Biochemist: How does a binder grip a mostly helical surface where leucines and phenylalanines lie among charged and polar side chains? It has to cover the greasy parts without stranding the polar ones. Our target is a TetR family transcriptional regulator from Micrococcales, and our binder is a nanobody.

Target: MTESPLPETETTGERRQSKEERRAAYLGAAARLFASHGYRGVSIEDLGAACGVSGPAVYRHFANKQAVLADLLLGVSRSLLDGGTLVASDGPAPDVVLQRLVAFQADFALSNADVIRVQDRDLGNLDDSSAGEVRRLQRDYIAVWTAQLQRLHPEESSDGARQRAQAVFGLLNSTPHSNTKEDAATQRSRLVAMAWAALSAPVR

Starting binder: QLQLVESGGGLVQAGGSMRLSCAASRNIEFYDMGWHRQAPGKQRELVAKILLDGTKYADSVKGRFTISRDNTKNTVYLQMNSLKVEDTAVYYCAAEFRFFPIEYWGQGTQVTVSS

Co-folded model of the target and the binder:
Amino acid sequence: MTESPLPETETTGERRQSKEERRAAYLGAAARLFASHGYRGVSIEDLGAACGVSGPAVYRHFANKQAVLADLLLGVSRSLLDGGTLVASDGPAPDVVLQRLVAFQADFALSNADVIRVQDRDLGNLDDSSAGEVRRLQRDYIAVWTAQLQRLHPEESSDGARQRAQAVFGLLNSTPHSNTKEDAATQRSRLVAMAWAALSAPVR
Amino acid sequence: QLQLVESGGGLVQAGGSMRLSCAASRNIEFYDMGWHRQAPGKQRELVAKILLDGTKYADSVKGRFTISRDNTKNTVYLQMNSLKVEDTAVYYCAAEFRFFPIEYWGQGTQVTVSS
């Protein structure tokens, strides 16, 4: 069982979860529902039902469905940038740093395939301001990787390093399409090994 | 997809010690891991958190409880010493990526401290 212990119903005198815990539950349910049914196929009422609450309860936290999508995608983008930056600051050599970044991204992708599917398919449903900010955060995250790639492959152009990083993200973010019966350790090991091979491949 | 399973709870006398374990189904190195507790009729509260870059404790448990992790076993521990009756609660393991708004929770394990 992986769900947060949420209140089943509102009653007089019943204690409530913190605002942060409620928002996290709504965003988790949104990721699952958007991934399975598509953004347009999910209503705020569907989201409420998935969390055992009414639509009005959800509206106390989010102005509309677009706000839910925006918080989800901004949240993932900010988390990856902040976490990736921390991971990258802790290593002396580019190969060590890149191997840790691969592990970091792989572990995120294996645990959050639904979020990746929504990111890939539904970014276009954001308003321009939110979409622009998501893309900026994604560019900044890629830049963390390309800075290390330019140290690893000093002869590769900056455009080449960026293309290599983007290809490796495609590989690591393939988890929404995986339908494997492998154990978790084997699945992870394969992704990490393939990503590292791609990052370390000679220029040309 | 990350699954968390707590163990190690039970009955203990005040002043005693107990260690809780939380086994994760996937690698947890890059997760912020935490223990929360919920006493009957109260809100769930943070007890201890082990971050990528440090640890945090609730004031009520500082000096008595220690959170630790073993990434090779995908396991997080809560060592609880000098237990008090007010430590009685269901203890939950939680996991999240840093600043990521989605959390994973275990089912909880009961700790009962008798006088």

Structural biologist: Both the structures and the changes in binding are computed, not measured. Numbering runs sequentially along each chain, with no antibody scheme. Most starting contacts come from the binder's CDR1 and CDR3 loops.

Biochemist: Is E29W/L52Y/Y104S likely to hurt the interaction?

Structural biologist: Yes, it is predicted to hurt badly. Binder Glu29 forms a salt bridge with target Arg100, binder Leu52 touches target Leu86, and binder Tyr104 hydrogen-bonds to target Ser111 and Asn112. Tryptophan lacks the charge and serine the reach, but the mutant has no reliable pose to show which matters.

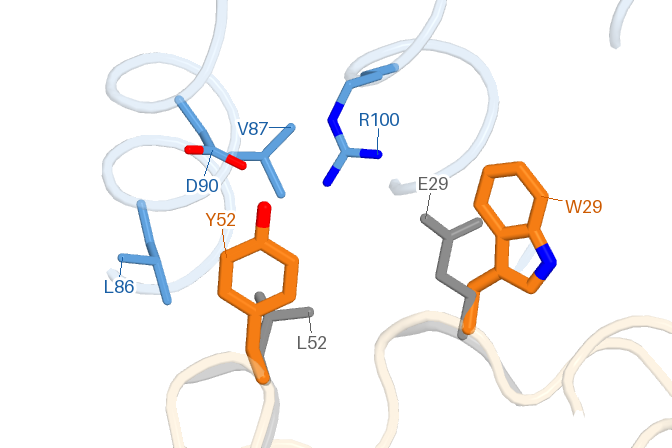
L52Y/E29W overlaid on the earlier pose near target Leu86 and Arg100, with old side chains gray, new ones orange and target residues blue. Throughout, dashed lines are the polar contacts of just the one model drawn; the text follows the consensus of the predictions, so the two can differ.

Biochemist: Does G54V/R98V/E103Y raise, lower or preserve binding?

Structural biologist: It raises predicted binding, so these edits carry forward. In CDR3, Val98 keeps the backbone hydrogen bond to target Ser79 and meets target Phe104 instead of Leu86. Binder Tyr103 still touches target Ala24, binder Phe99 gains target Gly83, and position 54 makes no lasting contact. Shedding charges beside nonpolar residues may help, though no edit is isolated.

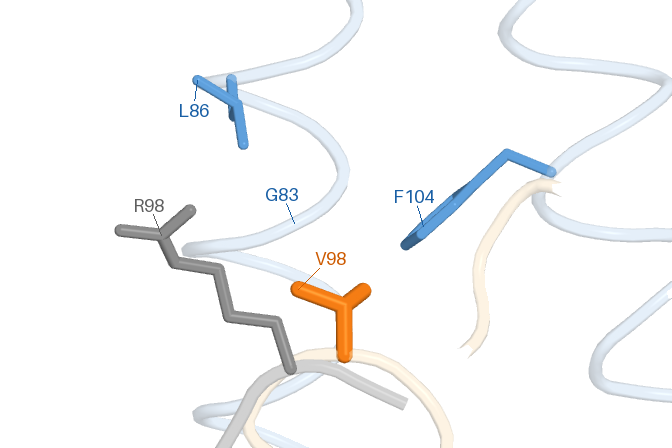
R98V beside target Gly83, Leu86 and Phe104.

Biochemist: Is binding worse or better with N27E/F30M/P101T/Y104T?

Structural biologist: Far worse in the model, with no dependable pose. Binder Phe30 normally nestles against target Val87, Ala103, Phe104 and Asp107, and methionine may fill that space poorly. Contacts with target Arg188 and Leu27 are also at stake, as are binder Tyr104's hydrogen bonds.

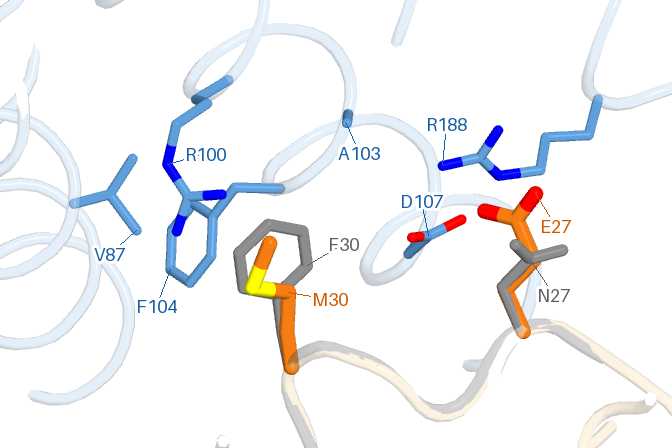
F30M/N27E overlaid on the earlier pose near target Val87, Phe104 and Arg188.

Biochemist: Does L52E/F97W/F99Y make a worse binder than the best design so far?

Structural biologist: Yes, it is expected to bind much worse. Binder Phe97 lies against target Phe104, Asp107 and Phe108, while binder Leu52 and Phe99 both touch target Leu86. Tryptophan might crowd its site, or glutamate suit a leucine neighbour poorly, but the mutant cannot be placed with confidence.

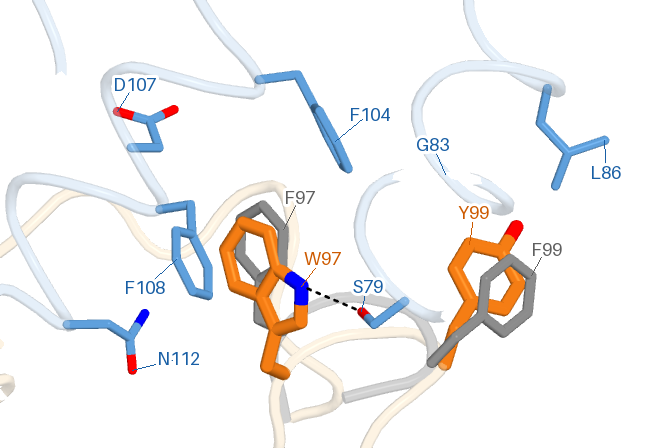
F97W/F99Y with target Ser79, Leu86, Phe104 and Phe108.

Biochemist: Would E29Q/Y31T/F97I/P101F harm the interaction?

Structural biologist: Yes, severe harm is predicted, and no clear pose emerges. The edits remove the charge that pairs with target Arg100, the tyrosine that bonds to target Ser111 and the ring at binder position 97. They also replace a proline that touches target Leu27 and may stiffen CDR3.

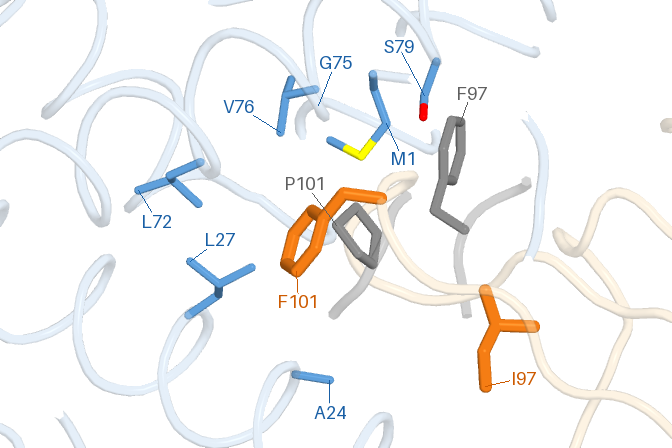
P101F/F97I with target Leu27, Leu72 and Val76.

Biochemist: Tell me whether N27D/F30V/F99T raises, lowers or preserves binding.

Structural biologist: It lowers computed binding sharply, leaving the pose uncertain. Binder Asn27 starts against target Arg188, and binder Phe99 spans target Ser79, Asp82, Gly83 and Leu86. Short branched side chains at 30 and 99 probably cannot cover what the two rings do.

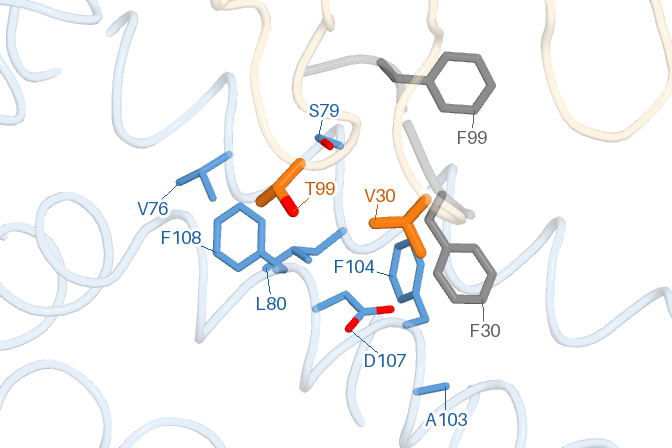
F99T/F30V overlaid on the earlier pose near target Ser79, Ala103 and Phe104.

Biochemist: Worse or better with F97L/F100L?

Structural biologist: Worse, by prediction. Binder Phe100 contacts target Gly75, Val76, Ser79, Phe108 and Val115. The mutant docks differently, with Leu100 holding nothing steadily and Leu97 only grazing target Glu21. Both remain hydrophobic, so shape or reach seems to matter at one position at least.

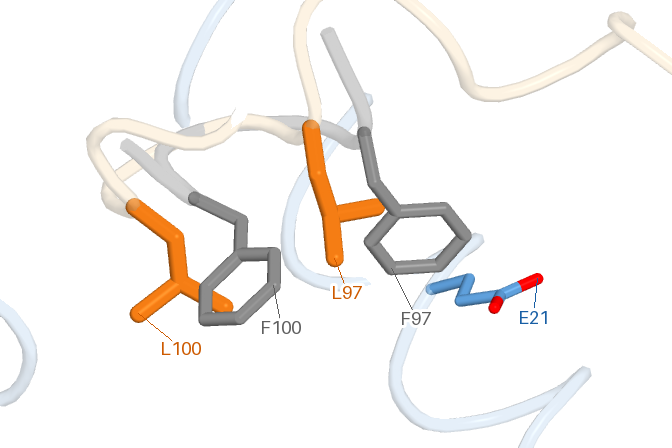
F100L/F97L with target Glu21, the old binder overlaid on the new pose.

Biochemist: Is the binder worse after D32E/E96R/V98Q/F100M?

Structural biologist: No, it is predicted to bind better and becomes the best design so far. Binder Met100 keeps target Val76, Ser79 and Phe108, giving up Gly75 and Val115. The backbone bond to Ser79 passes from binder position 98 to 99 and 100, and binder Ile102 gains target Leu72. Binder Gln98 stays on target Phe104, while 32 and 96 have no stable partners. Flexible methionine may let the loop settle more comfortably.

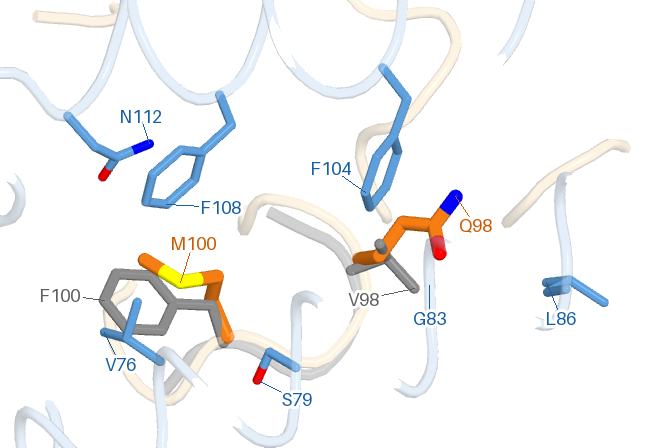
F100M/V98Q beside target Val76, Ser79, Phe104 and Phe108.

Biochemist: Is R96H/F97Y/Q98Y/Y104S likely to hurt?

Structural biologist: Yes, modelled binding weakens and the pose changes. Binder Tyr97 trades aromatic packing for a hydrogen bond to target Asp107, and binder Ser104 merely brushes target Gln17, without the tyrosine's two bonds. Binder Tyr98 engages target Ser79, Gly83 and Phe104, apparently too little compensation, and position 96 stays uninvolved.

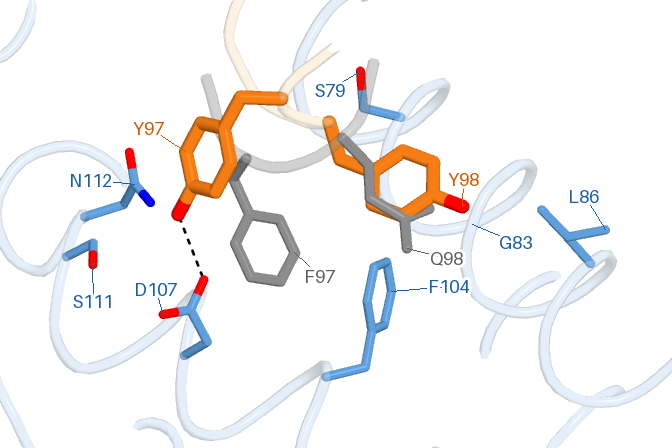
Q98Y/F97Y with target Ser79, Phe104 and Asp107.

Biochemist: Does I102R/Y103F raise, lower or preserve binding?

Structural biologist: It lowers it greatly in the prediction, with no trustworthy pose. Binder Ile102 sits among target Leu27, Gly28 and Leu72, a nonpolar patch that probably resists arginine. Removing the hydroxyl from binder Tyr103, beside target Ala24, looks milder but is not tested alone.

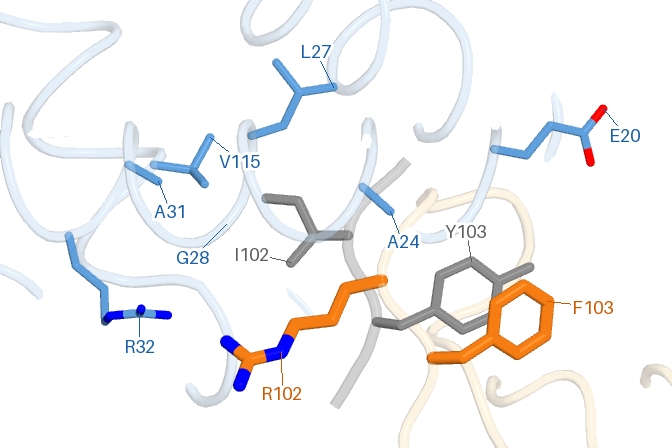
I102R/Y103F with target Ala24, Leu27 and Gly28.

Biochemist: Is binding worse or better with F97E/F99L?

Structural biologist: Much worse, as computed, and the pose is unresolved. In the existing arrangement, binder Glu97 would face two target phenylalanines and the like-charged Asp107, plausibly a costly setting. Binder position 99 also loses the ring lying along target Asp82 and Gly83.

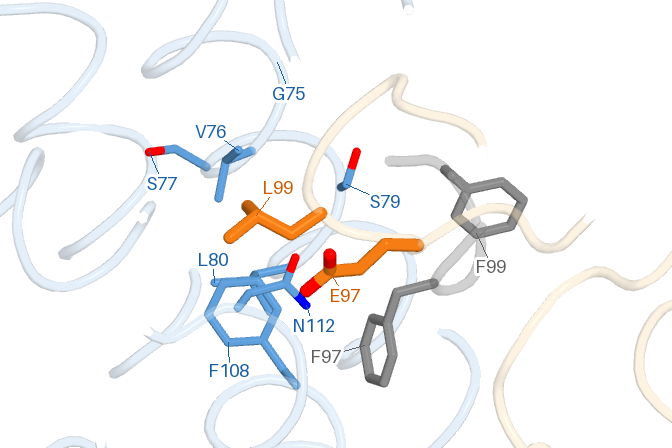
F99L/F97E overlaid on the earlier pose near target Ser79, Leu80 and Phe108.

Biochemist: Does F30R/F97G bind worse than the best design so far?

Structural biologist: Yes, far worse in the model. Both rings that meet target Phe104 are gone, and the binder sits differently. Its Arg30 hydrogen-bonds to target Ser111 and the Asp107 backbone, while its Gly97 holds nothing. Those polar bonds seem a poor exchange for the packing.

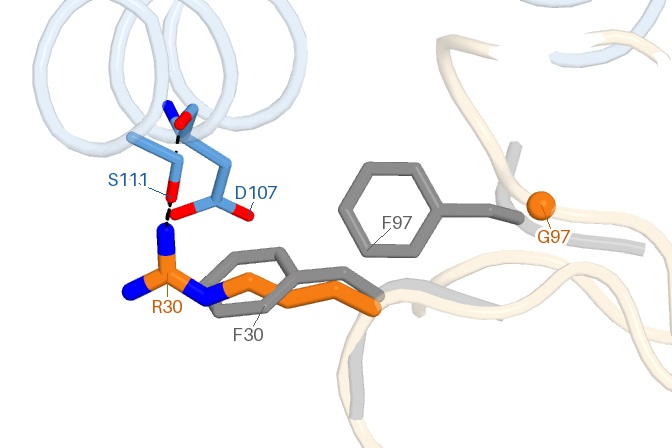
F30R/F97G with target Asp107 and Ser111, the old binder overlaid on the new pose.

Biochemist: Would R26L/Y31N hurt the interaction?

Structural biologist: Yes, it is expected to. Binder Arg26 rests on target Leu110, binder Tyr31 bonds to target Ser111, and neither shorter replacement keeps a contact. The pose shifts, costing binder Arg44 its salt bridge to target Glu21, and CDR3 its contacts with target Ala24 and Asn112. CDR1 may therefore help orient the whole nanobody.

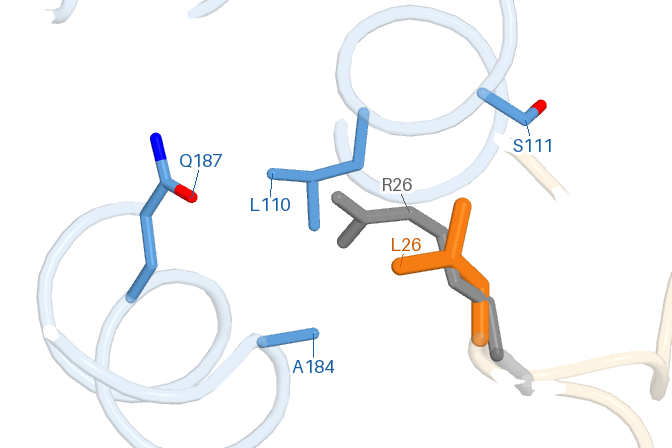
R26L with target Leu110, Ser111, Ala184 and Gln187.

Biochemist: Does Q98V/M100F raise, lower or preserve binding?

Structural biologist: It lowers predicted binding. Local contacts change little: binder Val98 still meets target Phe104, and binder Phe100 even adds target Asn112. However, binder Ile102 loses target Leu72. This reversal supports the Gln98 and Met100 pair, perhaps through how it seats the loop, without separating the two.

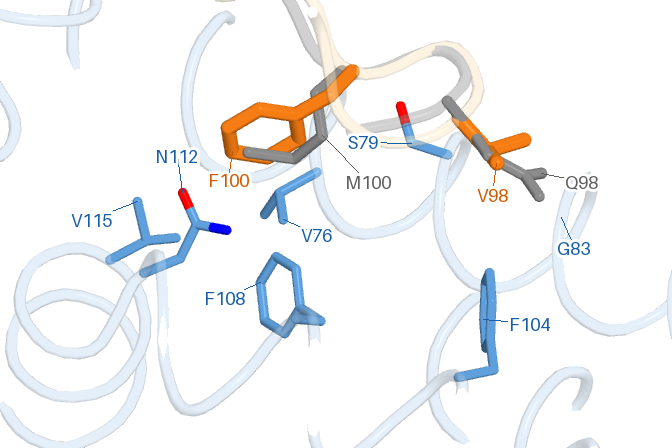
M100F/Q98V beside target Val76, Phe104, Phe108 and Asn112.

Biochemist: Worse or better with F97P/Q98D/I102P?

Structural biologist: Far worse by prediction, in another pose. Binder positions 97 and 98 let go of target Phe104, and binder Pro102 moves from the leucine patch to target Glu20 and Ala24. Two new prolines may distort CDR3 besides removing its packing groups.

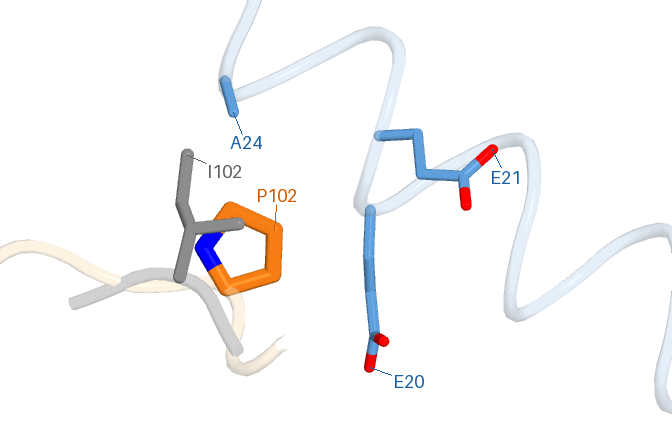
I102P with target Glu20, Glu21 and Ala24, the old binder overlaid on the new pose.

Biochemist: Is the binder worse after R26F/F30Y/I102E?

Structural biologist: Yes, computed binding falls steeply, with no convincing pose. Like arginine earlier, glutamate at binder position 102 brings charge toward target Leu27 and Leu72. Still, the change beside target Leu110 or the hydroxyl added near target Val87 and Ala103 could also be responsible.

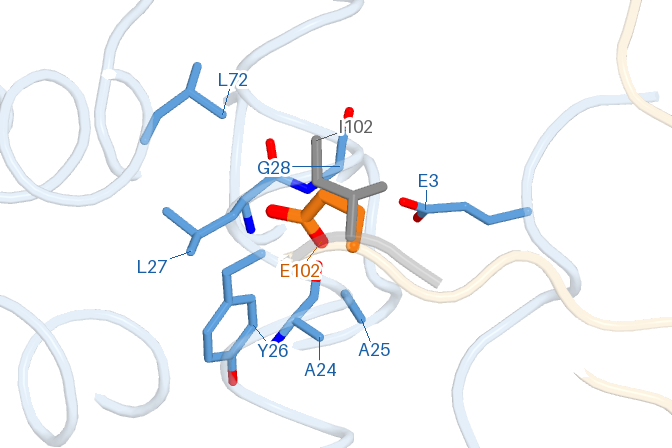
I102E overlaid on the earlier pose near target Leu27, Gly28 and Leu72.

Biochemist: Is K56N/F99Y likely to hurt?

Structural biologist: No, it is predicted to help greatly, and both edits are kept. Binder Tyr99 retains the backbone bond to target Ser79 but loses the phenylalanine's packing, and position 56 in CDR2 has no steady contact either way. Elsewhere, binder Arg26 gains a hydrogen bond to target Gln187, and binder Phe97 and Gln98 reach target Leu80 and Gly83, respectively. Some packing against target Leu86, Ser79 and Leu27 disappears, so the contacts do not readily explain so large a gain. F99Y also appears in the poorly faring L52E/F97W/F99Y, so its company seems to matter.

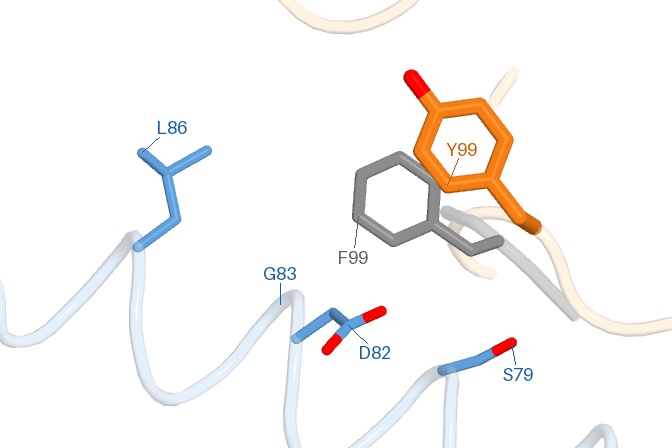
F99Y with target Ser79, Asp82, Gly83 and Leu86.

Biochemist: Does F30Y/Y31D/Y104K raise, lower or preserve binding?

Structural biologist: It lowers modelled binding severely and changes the pose. Binder Tyr30 leaves the nonpolar site for target Asp107 and Arg188. Binder Asp31 and Lys104 lose the bonds to target Ser111 and Asn112, and the lysine's new salt bridge to target Glu21 apparently cannot compensate.

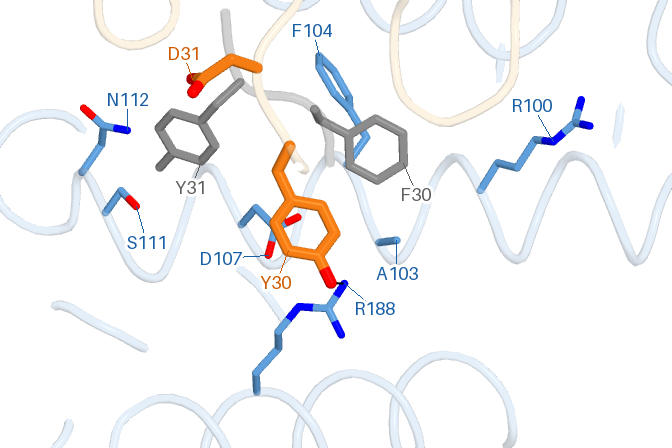
F30Y/Y31D with target Phe104, Asp107, Ser111 and Arg188.

Biochemist: Which design comes out best overall?

Structural biologist: The one carrying D32E/G54V/K56N/E96R/R98Q/F99Y/F100M/E103Y. It is predicted to bind far better than the start, with a confidently modelled interface.

Final binder: QLQLVESGGGLVQAGGSMRLSCAASRNIEFYEMGWHRQAPGKQRELVAKILLDVTNYADSVKGRFTISRDNTKNTVYLQMNSLKVEDTAVYYCAARFQYMPIYYWGQGTQVTVSS

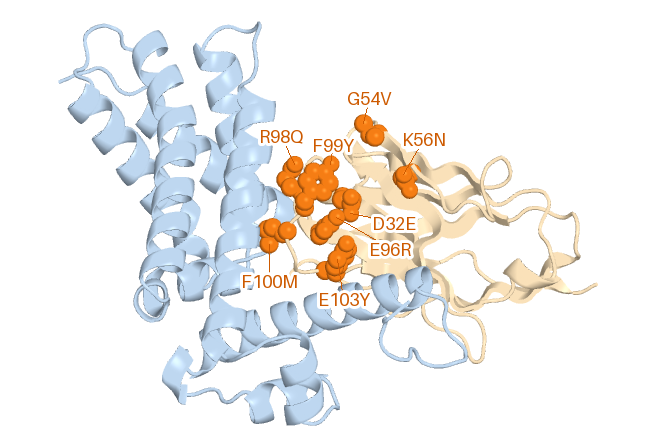
The final complex, with the target pale blue, the binder pale orange and side chains that differ from the start as orange spheres.

Biochemist: So what does this target want from a binder?

Structural biologist: The predictions favor phenylalanines at binder positions 30 and 97, against the surface around target Phe104. Every mutant replacing either fares worse, though always alongside other edits. In CDR3 they favor Gln98 with flexible Met100, backbone hydrogen bonds to target Ser79, and nonpolar Pro101 and Ile102 against target Leu27 and Leu72. Binder Tyr99 is favored together with Asn56.

Around that core, they favor long hydrogen-bonding side chains: binder Tyr31 and Tyr104 for target Ser111, the latter also for Asn112, and binder Arg26 for target Leu110's backbone and Gln187. They argue against charge at binder positions 30, 97 and 102, extra prolines in CDR3, and shortening those outer side chains.